# Side-chain chemistry at a nanobody interface with a DUF222 protein

How can a nanobody hold a surface where small, nonpolar side chains lie among charged ones? Alanine and leucine offer packing, but covering their acidic and basic neighbours strips away water, a cost that polar partners must repay. This is the problem posed by a largely helical site on a DUF222 domain-containing protein from an Actinomycetes bacterium. Every structure and binding effect described here is computed, and none is measured.

Target sequence: MRFASSRSSRSRLVDLVAALDEDDAPAAATWRLVSEAAAKLGLPRPSYPHVRRLVIAERHRRRLRRARNEILEEAASTLAAGRVPGFDYTLGRLLDAEAALAAEEAGVSETQGALRG

Starting nanobody: QVQLQESGGGLVQAGGSLRLSCAASGRTSSIIRMGWFRQAPGTEREFVAAIIIFFGITYYADSVKGRFTISIDKAKNTVYLQMNSLKPEDTAVYYCAAKAQIGYRGYTYYWGQGTQVTVSS

This is the structural model for those sequences.
């Protein structure tokens, strides 16, 4: 079954969550804001479980990116102080963070496909 | 990087109007949301209004609904806050804020320096 607008509807919901979600707010707050936007756009109100899954995924990706950046900053700070980071330890942590980010990007594509309303 | 420059603040009598502007420069295509916050002395910074750039959807704090209007001129990368029926309680420093996408699903926030709005009785 092909519905011409299904892909752009998925993109719009994901884009709204990205624009509206804040780490320090409950997912219900994001759901209310996204629901208000959907109403203004003439779209069906998204369910709370649907929005909550997107929020969880979005915040998880942000955590992974922050963790990778912290590893990079730690290594840079160690080098600036004239010390050598533990090569295998630091590289292993970075490779794990990059693999986790890649898996999340693949999962986002599957989630967008599964969120057909 | 993104730079934000506010303008349009000043002194106005209660019941009057002001229009604030926030001009964005730099990597403005990364901006997904712009808005306004305000802070009066001795208080926490509070949300005033926001606009989602791509969709044009606007949000307002309850205290300003019906009196303030946020809008955008995408060609000028400028967001406006039209403030009508001003009250002394609206006196504050108004800050422009932008949420920008950095890389895949990373986000950062930019703030202007603020512009003073003073509403006299």
């Amino acid at each position: 079954m092909r519905f011409a607008s299904s892909r752009s509807s998925r993109s719009r919901l994901v884009d709204l969550v990205a624009a509206l979600d804040e780490d320090d707010a409950p997912a219900a707050a994001t759901w209310r804001l996204v629901s208000e936007a959907a109403a203004k756009l003439g779209l069906p109100r998204p369910s709370y479980p649907h929005v909550r899954r997107l929020v969880i995924a979005e915040r998880h990706r942000r955590r992974l990116r922050r963790a990778r950046n912290e590893i990079l900053e730690e290594a840079a700070s160690t080098l600036a102080a004239g010390r050598v980071p533990g090569f295998d330890y630091t590289l292993g942590r970075l490779l794990d963070a990059e693999a986790a980010l890649a898996a999340e990007e693949a999962g986002v594509s599957e989630t967008q496909g599964a969120l057909r309303g | 990087q993104v730079q934000l420059q506010e303008s349009g603040g000043g002194l106005v009598q209660a019941g009057g109007s002001l229009r604030l502007s926030c001009a964005a420069s730099g990597r403005t295509s990364s901006i997904i949301r712009m808005g306004w916050f305000r802070q009066a002395p001795g208080t926490e910074r509070e949300f005033v209004a926001a606009i989602i750039i791509f969709f044009g959807i606007t949000y307002y704090a309850d205290s300003v609904k019906g009196r303030f209007t946020i809008s955008i001129d995408k060609a000028k990368n400028t967001v406006y806050l039209q403030m009508n029926s001003l009250k002394p309680e609206d006196t504050a420093v108004y800050y422009c804020a932008a949420k920008a996408q950095i890389g895949y699903r990373g986000y950062t926030y930019y703030w202007g320096q603020g512009t003073q709005v003073t509403v006299s009785s």

Numbering is sequential along each chain rather than by an antibody scheme. Each round makes swaps in the current lead, initially this nanobody, and is compared with it.

## R33I

The binder's Arg33, in CDR1, forms a salt bridge with target Glu22 and a hydrogen bond to the backbone of Ala19. R33I renders the binder far less sticky toward the target in the prediction, and no reliable pose emerges. Isoleucine can make neither polar interaction, which probably explains the loss.

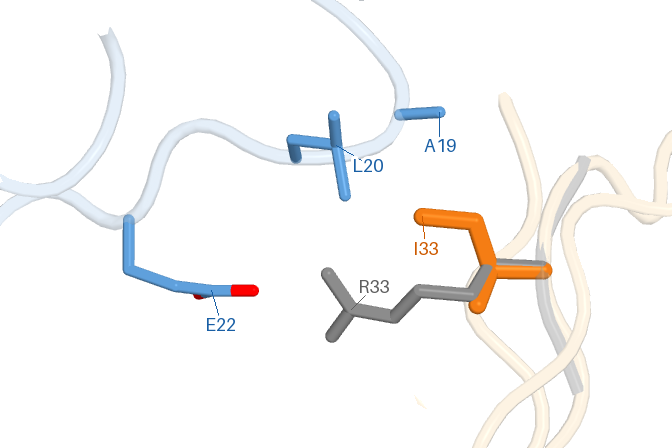
R33I near target Ala19, Leu20 and Glu22, with the old side chain gray, the new one orange and target residues blue. Each close-up shows one of several predicted models, with close polar atoms joined by dashes; only those that persist from model to model count as bonds in the text.

## G106T + Y109L

In CDR3, Gly106 grazes target Arg65, while Tyr109 packs against and hydrogen-bonds to target Glu22. After G106T + Y109L, predicted affinity is much lower. With no dependable pose, blame cannot be divided, although leucine necessarily gives up the tyrosine's hydrogen bond.

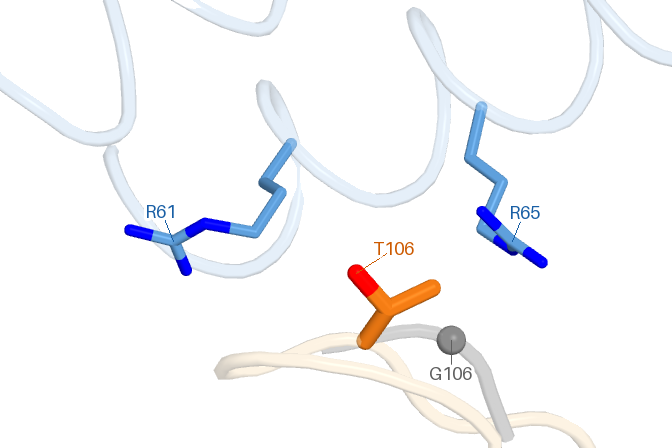
G106T beside target Arg61 and Arg65.

## R105H + G106E

CDR3's Arg105 rests against target Arg61, and Gly106 only brushes Arg65. Should the binder carry R105H + G106E, its affinity is expected to rise, so this becomes the current lead. In a shifted pose, His105 keeps the Arg61 contact and hydrogen-bonds to target Glu58. Glu106 packs against Arg65 and hydrogen-bonds to Asn69. An acid plausibly suits this arginine-rich helix, but this round cannot separate the swaps.

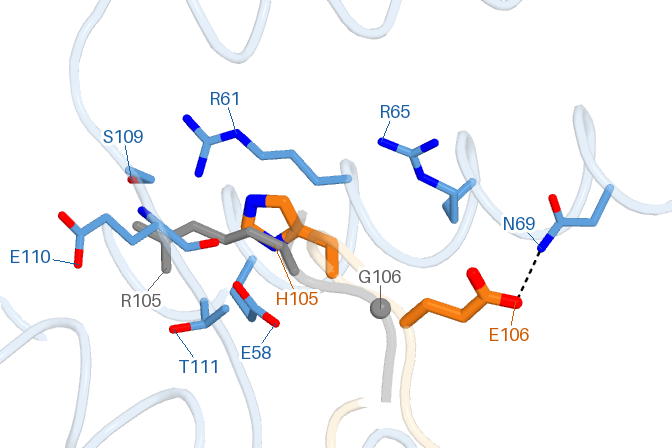
R105H + G106E among target Glu58, Arg61, Arg65 and Asn69.

## Q101K + Y104P

Gln101 in CDR3 has no lasting target contact; Tyr104 touches target Glu105 and hydrogen-bonds through its backbone to Arg65. Q101K + Y104P seems inconsequential for predicted binding and is not retained. The pose moves, leaving Lys101 skimming target Met1 and Arg2, and Pro104 skimming Arg65. Binder Arg33 gains contacts with Leu20 and Glu22, perhaps offsetting losses here and at Ala19 and Arg12.

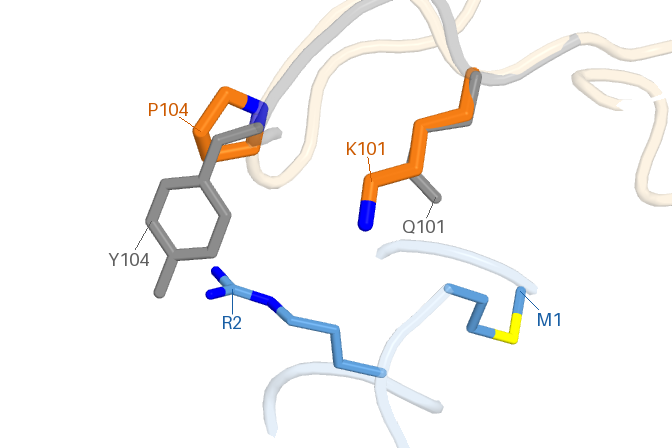
Q101K + Y104P with target Met1 and Arg2.

## H105R

The binder's His105 hydrogen-bonds to target Glu58 and leans on Arg61. When H105R is introduced, the modelled complex is tighter, and it becomes the current lead. The pose shifts again: Arg105 bridges to target Asp15, packs against Ala18 and Arg61, and makes backbone hydrogen bonds to Arg61 and Arg65. Its reach and charge apparently outweigh repulsion from Arg61. Since this lead differs from the start only by G106E, the glutamate earns credit for the net gain.

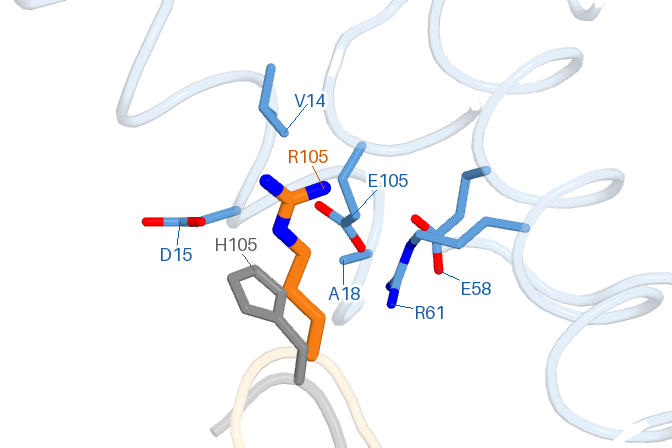
H105R near target Asp15, Ala18, Glu58 and Arg61.

## R105S + Y109F

The binder's Arg105 spans target Asp15, Ala18, Arg61 and Arg65, and Tyr109 holds Glu22. Following R105S + Y109F, the binder is predicted to bind far more weakly. No credible pose remains. Serine sacrifices length and charge, and phenylalanine a hydroxyl; either could be responsible.

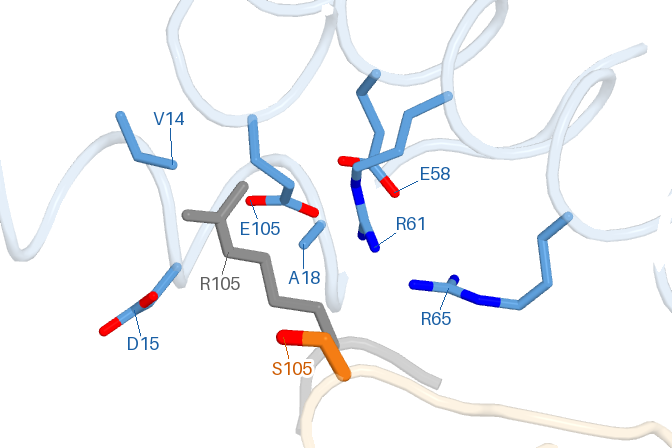
R105S near target Asp15, Ala18, Arg61 and Arg65.

## G56D

Gly56 in CDR2 makes no consistent contact with the target. G56D renders the binder no more or less sticky in the model and is set aside. Asp56 only grazes target Lys40, probably too little for charge pairing to matter. Binder Phe55 gains a backbone hydrogen bond to Lys40, while Arg105 loses its own to Arg65.

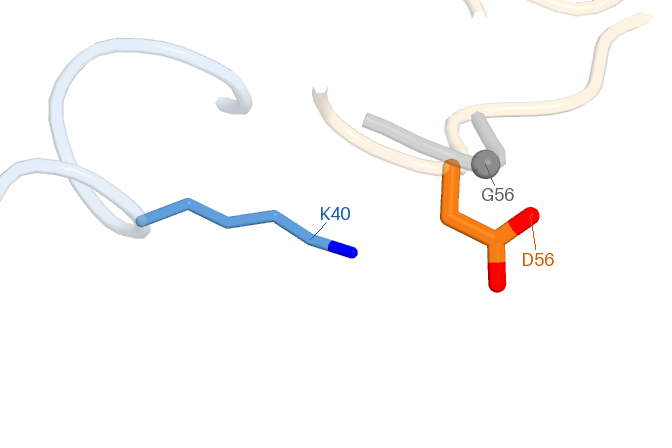
G56D beside target Lys40.

## Y109V

The binder's Tyr109 offers both its ring and a hydrogen bond to target Glu22. After Y109V, computed affinity is lower. Val109 makes no sustained contact, apparently being too short and lacking a polar tip. This single swap shows that the tyrosine contributes, although the drop is smaller than in the earlier pairs that replace it.

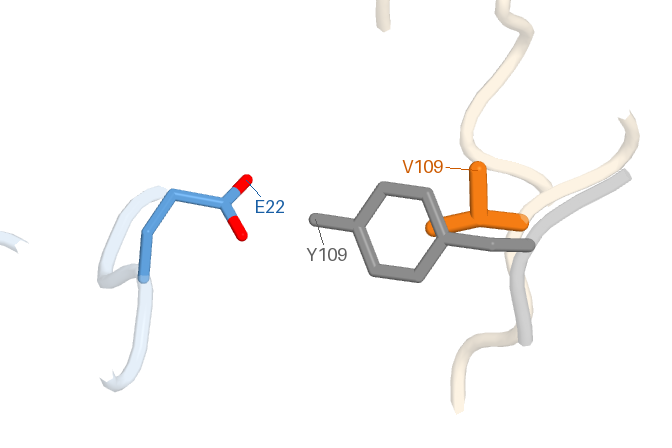
Y109V beside target Glu22.

## Y107F + Y109F

Tyr107 in CDR3 covers target Ala18 and Ala19, while Tyr109 engages Glu22. Should the binder carry Y107F + Y109F, its affinity is predicted to fall steeply. The model finds no convincing pose. Only hydroxyls are removed, so at least one appears important; that of Tyr109 is the likelier candidate, given its hydrogen bond.

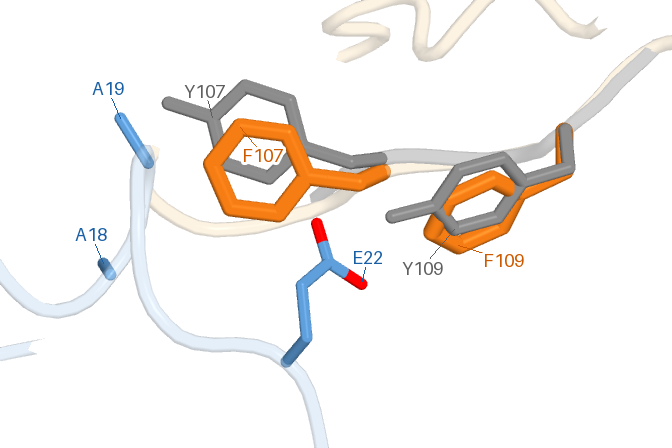
Y107F + Y109F near target Ala18, Ala19 and Glu22.

## I32V + Y107I

Ile32 in CDR1 sits against target Ala19, and Tyr107 against Ala18 and Ala19. I32V + Y107I seems strongly unfavorable to predicted binding, with no trustworthy pose. Both replacements are smaller and may leave the shallow alanine patch poorly covered, though their separate effects are unknown.

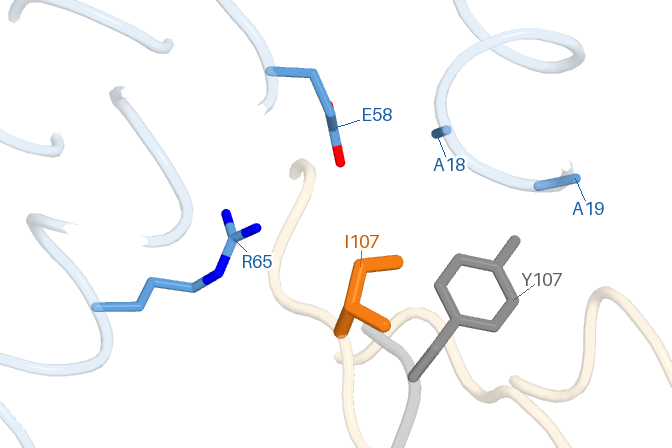
Y107I near target Ala18, Ala19, Glu58 and Arg65.

## R33V + K99E

Arg33 and CDR3's Lys99 both form salt bridges with target Glu22; Lys99 also hydrogen-bonds to the backbone of Ala19 and Asp21. When R33V + K99E is introduced, the computed complex is far weaker and its pose unresolved. Together the swaps remove both positive partners of Glu22 and put an acid near it, which is probably repulsive.

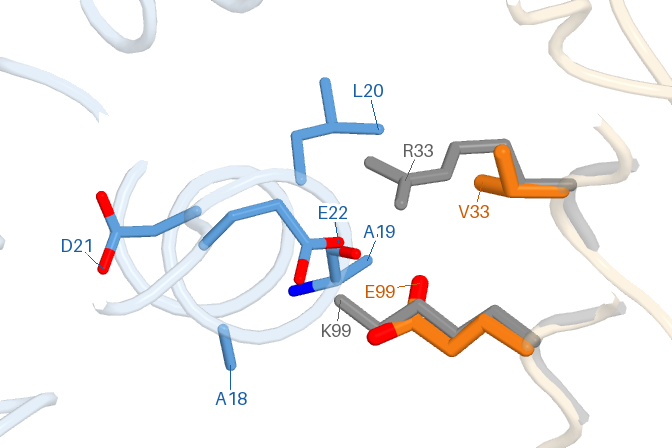
R33V + K99E near target Ala19, Asp21 and Glu22.

## I57T + R105I

Ile57 in CDR2 lies against target Glu36, Ala37 and Lys40, while Arg105 pairs with Asp15 and contacts Ala18, Arg61 and Arg65. Following I57T + R105I, the binder is expected to bind more weakly. Thr57 trades its packing for a hydrogen bond to Lys40. Ile105 touches Asp15 and Ala18 and keeps the backbone bond to Arg65, but cannot form a salt bridge. Binder Phe55 also leaves target Leu16. Lost packing, lost charge or both may be responsible.

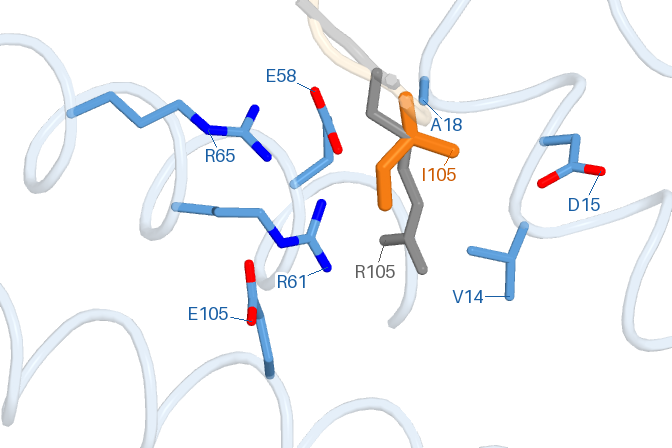
R105I near target Asp15, Ala18, Arg61 and Arg65.

## R33K + T58I

The binder's Arg33 packs against and bridges to target Glu22, whereas Thr58 in CDR2 now has no persistent contact. R33K + T58I renders the binder stickier in the prediction and becomes the current lead. Lys33 preserves the salt bridge, Ile58 still does not engage the target, and Arg105 stops packing against target Arg61. These contacts do not explain the gain, and neither swap can claim it alone.

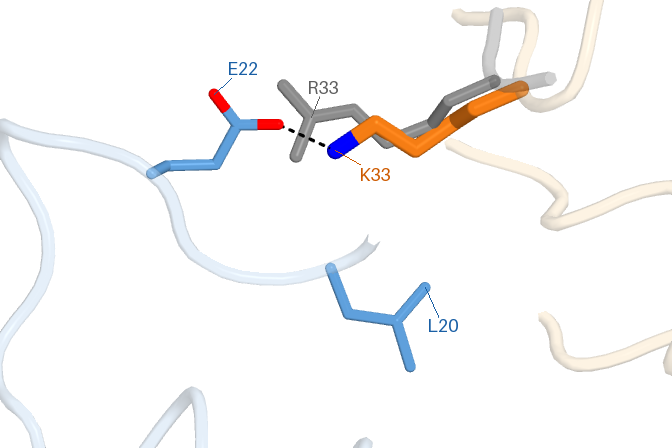
R33K near target Leu20 and Glu22.

## I32D + I52H

The binder's Ile32 touches target Ala19, and Ile52 in CDR2 nestles against target Leu20 and Leu33. After I32D + I52H, predicted affinity is much lower, and no pose is well supported. Both swaps bring polar groups against nonpolar surfaces, where lost hydration would probably go unrepaid.

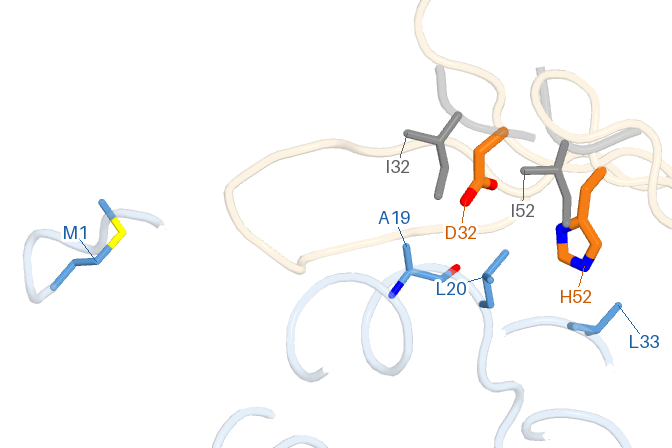
I32D + I52H near target Ala19, Leu20 and Leu33.

## F54K

Phe54 in CDR2 rests on target Met1. Should the binder carry F54K, its affinity is expected to hold steady, so the current lead stays. Lys54 finds no regular partner, suggesting that the contact with the target's chain end is worth little.

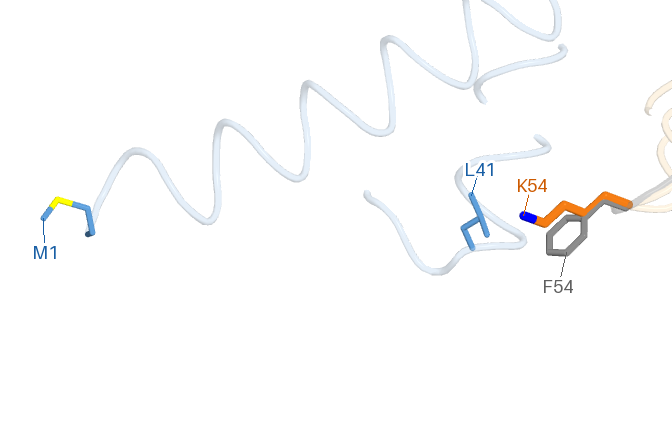
F54K near target Met1 and Leu41.

## R105K

The binder's Arg105 now lies against target Val14 and Ala18, with a backbone hydrogen bond to Arg65. R105K seems inconsequential for modelled binding and is not adopted. Lys105 packs against Ala18 and the like-charged Arg61, hydrogen-bonds through its backbone to Arg61, and bridges to target Glu105. Binder Lys99 loses its bond to Asp21 but also its proximity to Arg62. Either long, basic side chain apparently serves at position 105.

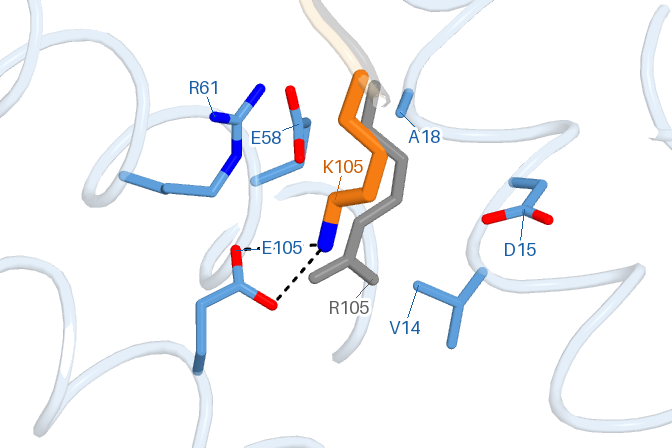
R105K near target Val14, Ala18, Arg61 and Glu105.

## What the target asks of a binder

The best design carries R33K + T58I + G106E. Its predicted binding is far better than the starting nanobody's, though confidence in the modelled interface is only moderate.

Final nanobody: QVQLQESGGGLVQAGGSLRLSCAASGRTSSIIKMGWFRQAPGTEREFVAAIIIFFGIIYYADSVKGRFTISIDKAKNTVYLQMNSLKPEDTAVYYCAAKAQIGYREYTYYWGQGTQVTVSS

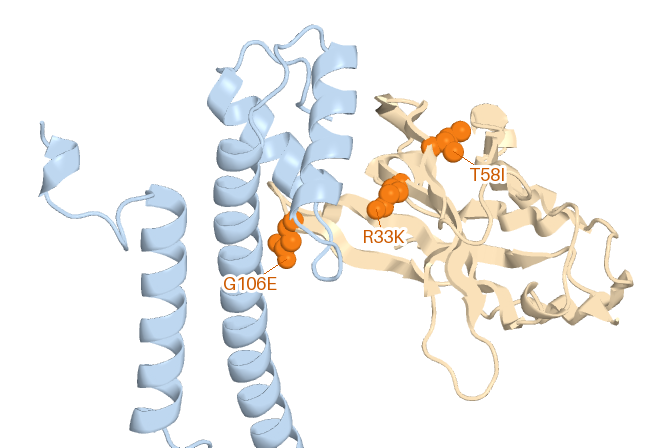
The final complex, with the target pale blue, the binder pale orange and side chains that differ from the start as orange spheres.

The predictions favor surrounding target Glu22 with positive charge at binder positions 33 and 99 and tyrosine at 109. Along the target's arginine-rich helix, they favor glutamate at 106, beside Arg65, and arginine or lysine at 105.

The favored designs also keep the target's nonpolar surface covered: binder Ile32 and Tyr107 over the Ala18–Ala19 patch, Ile52 and Tyr59 by Leu33, and Phe55 and Ile57 around Ala37 and Lys40. This evidence is less direct, since Phe55 and Tyr59 are never varied and the others change only in pairs. Positions 54, 56, 101 and 104 tolerate the swaps tried.

The predictions argue against removing the charges or the hydroxyl that face Glu22, placing an acid beside it, and making the side chains over the alanines and leucines smaller or more polar.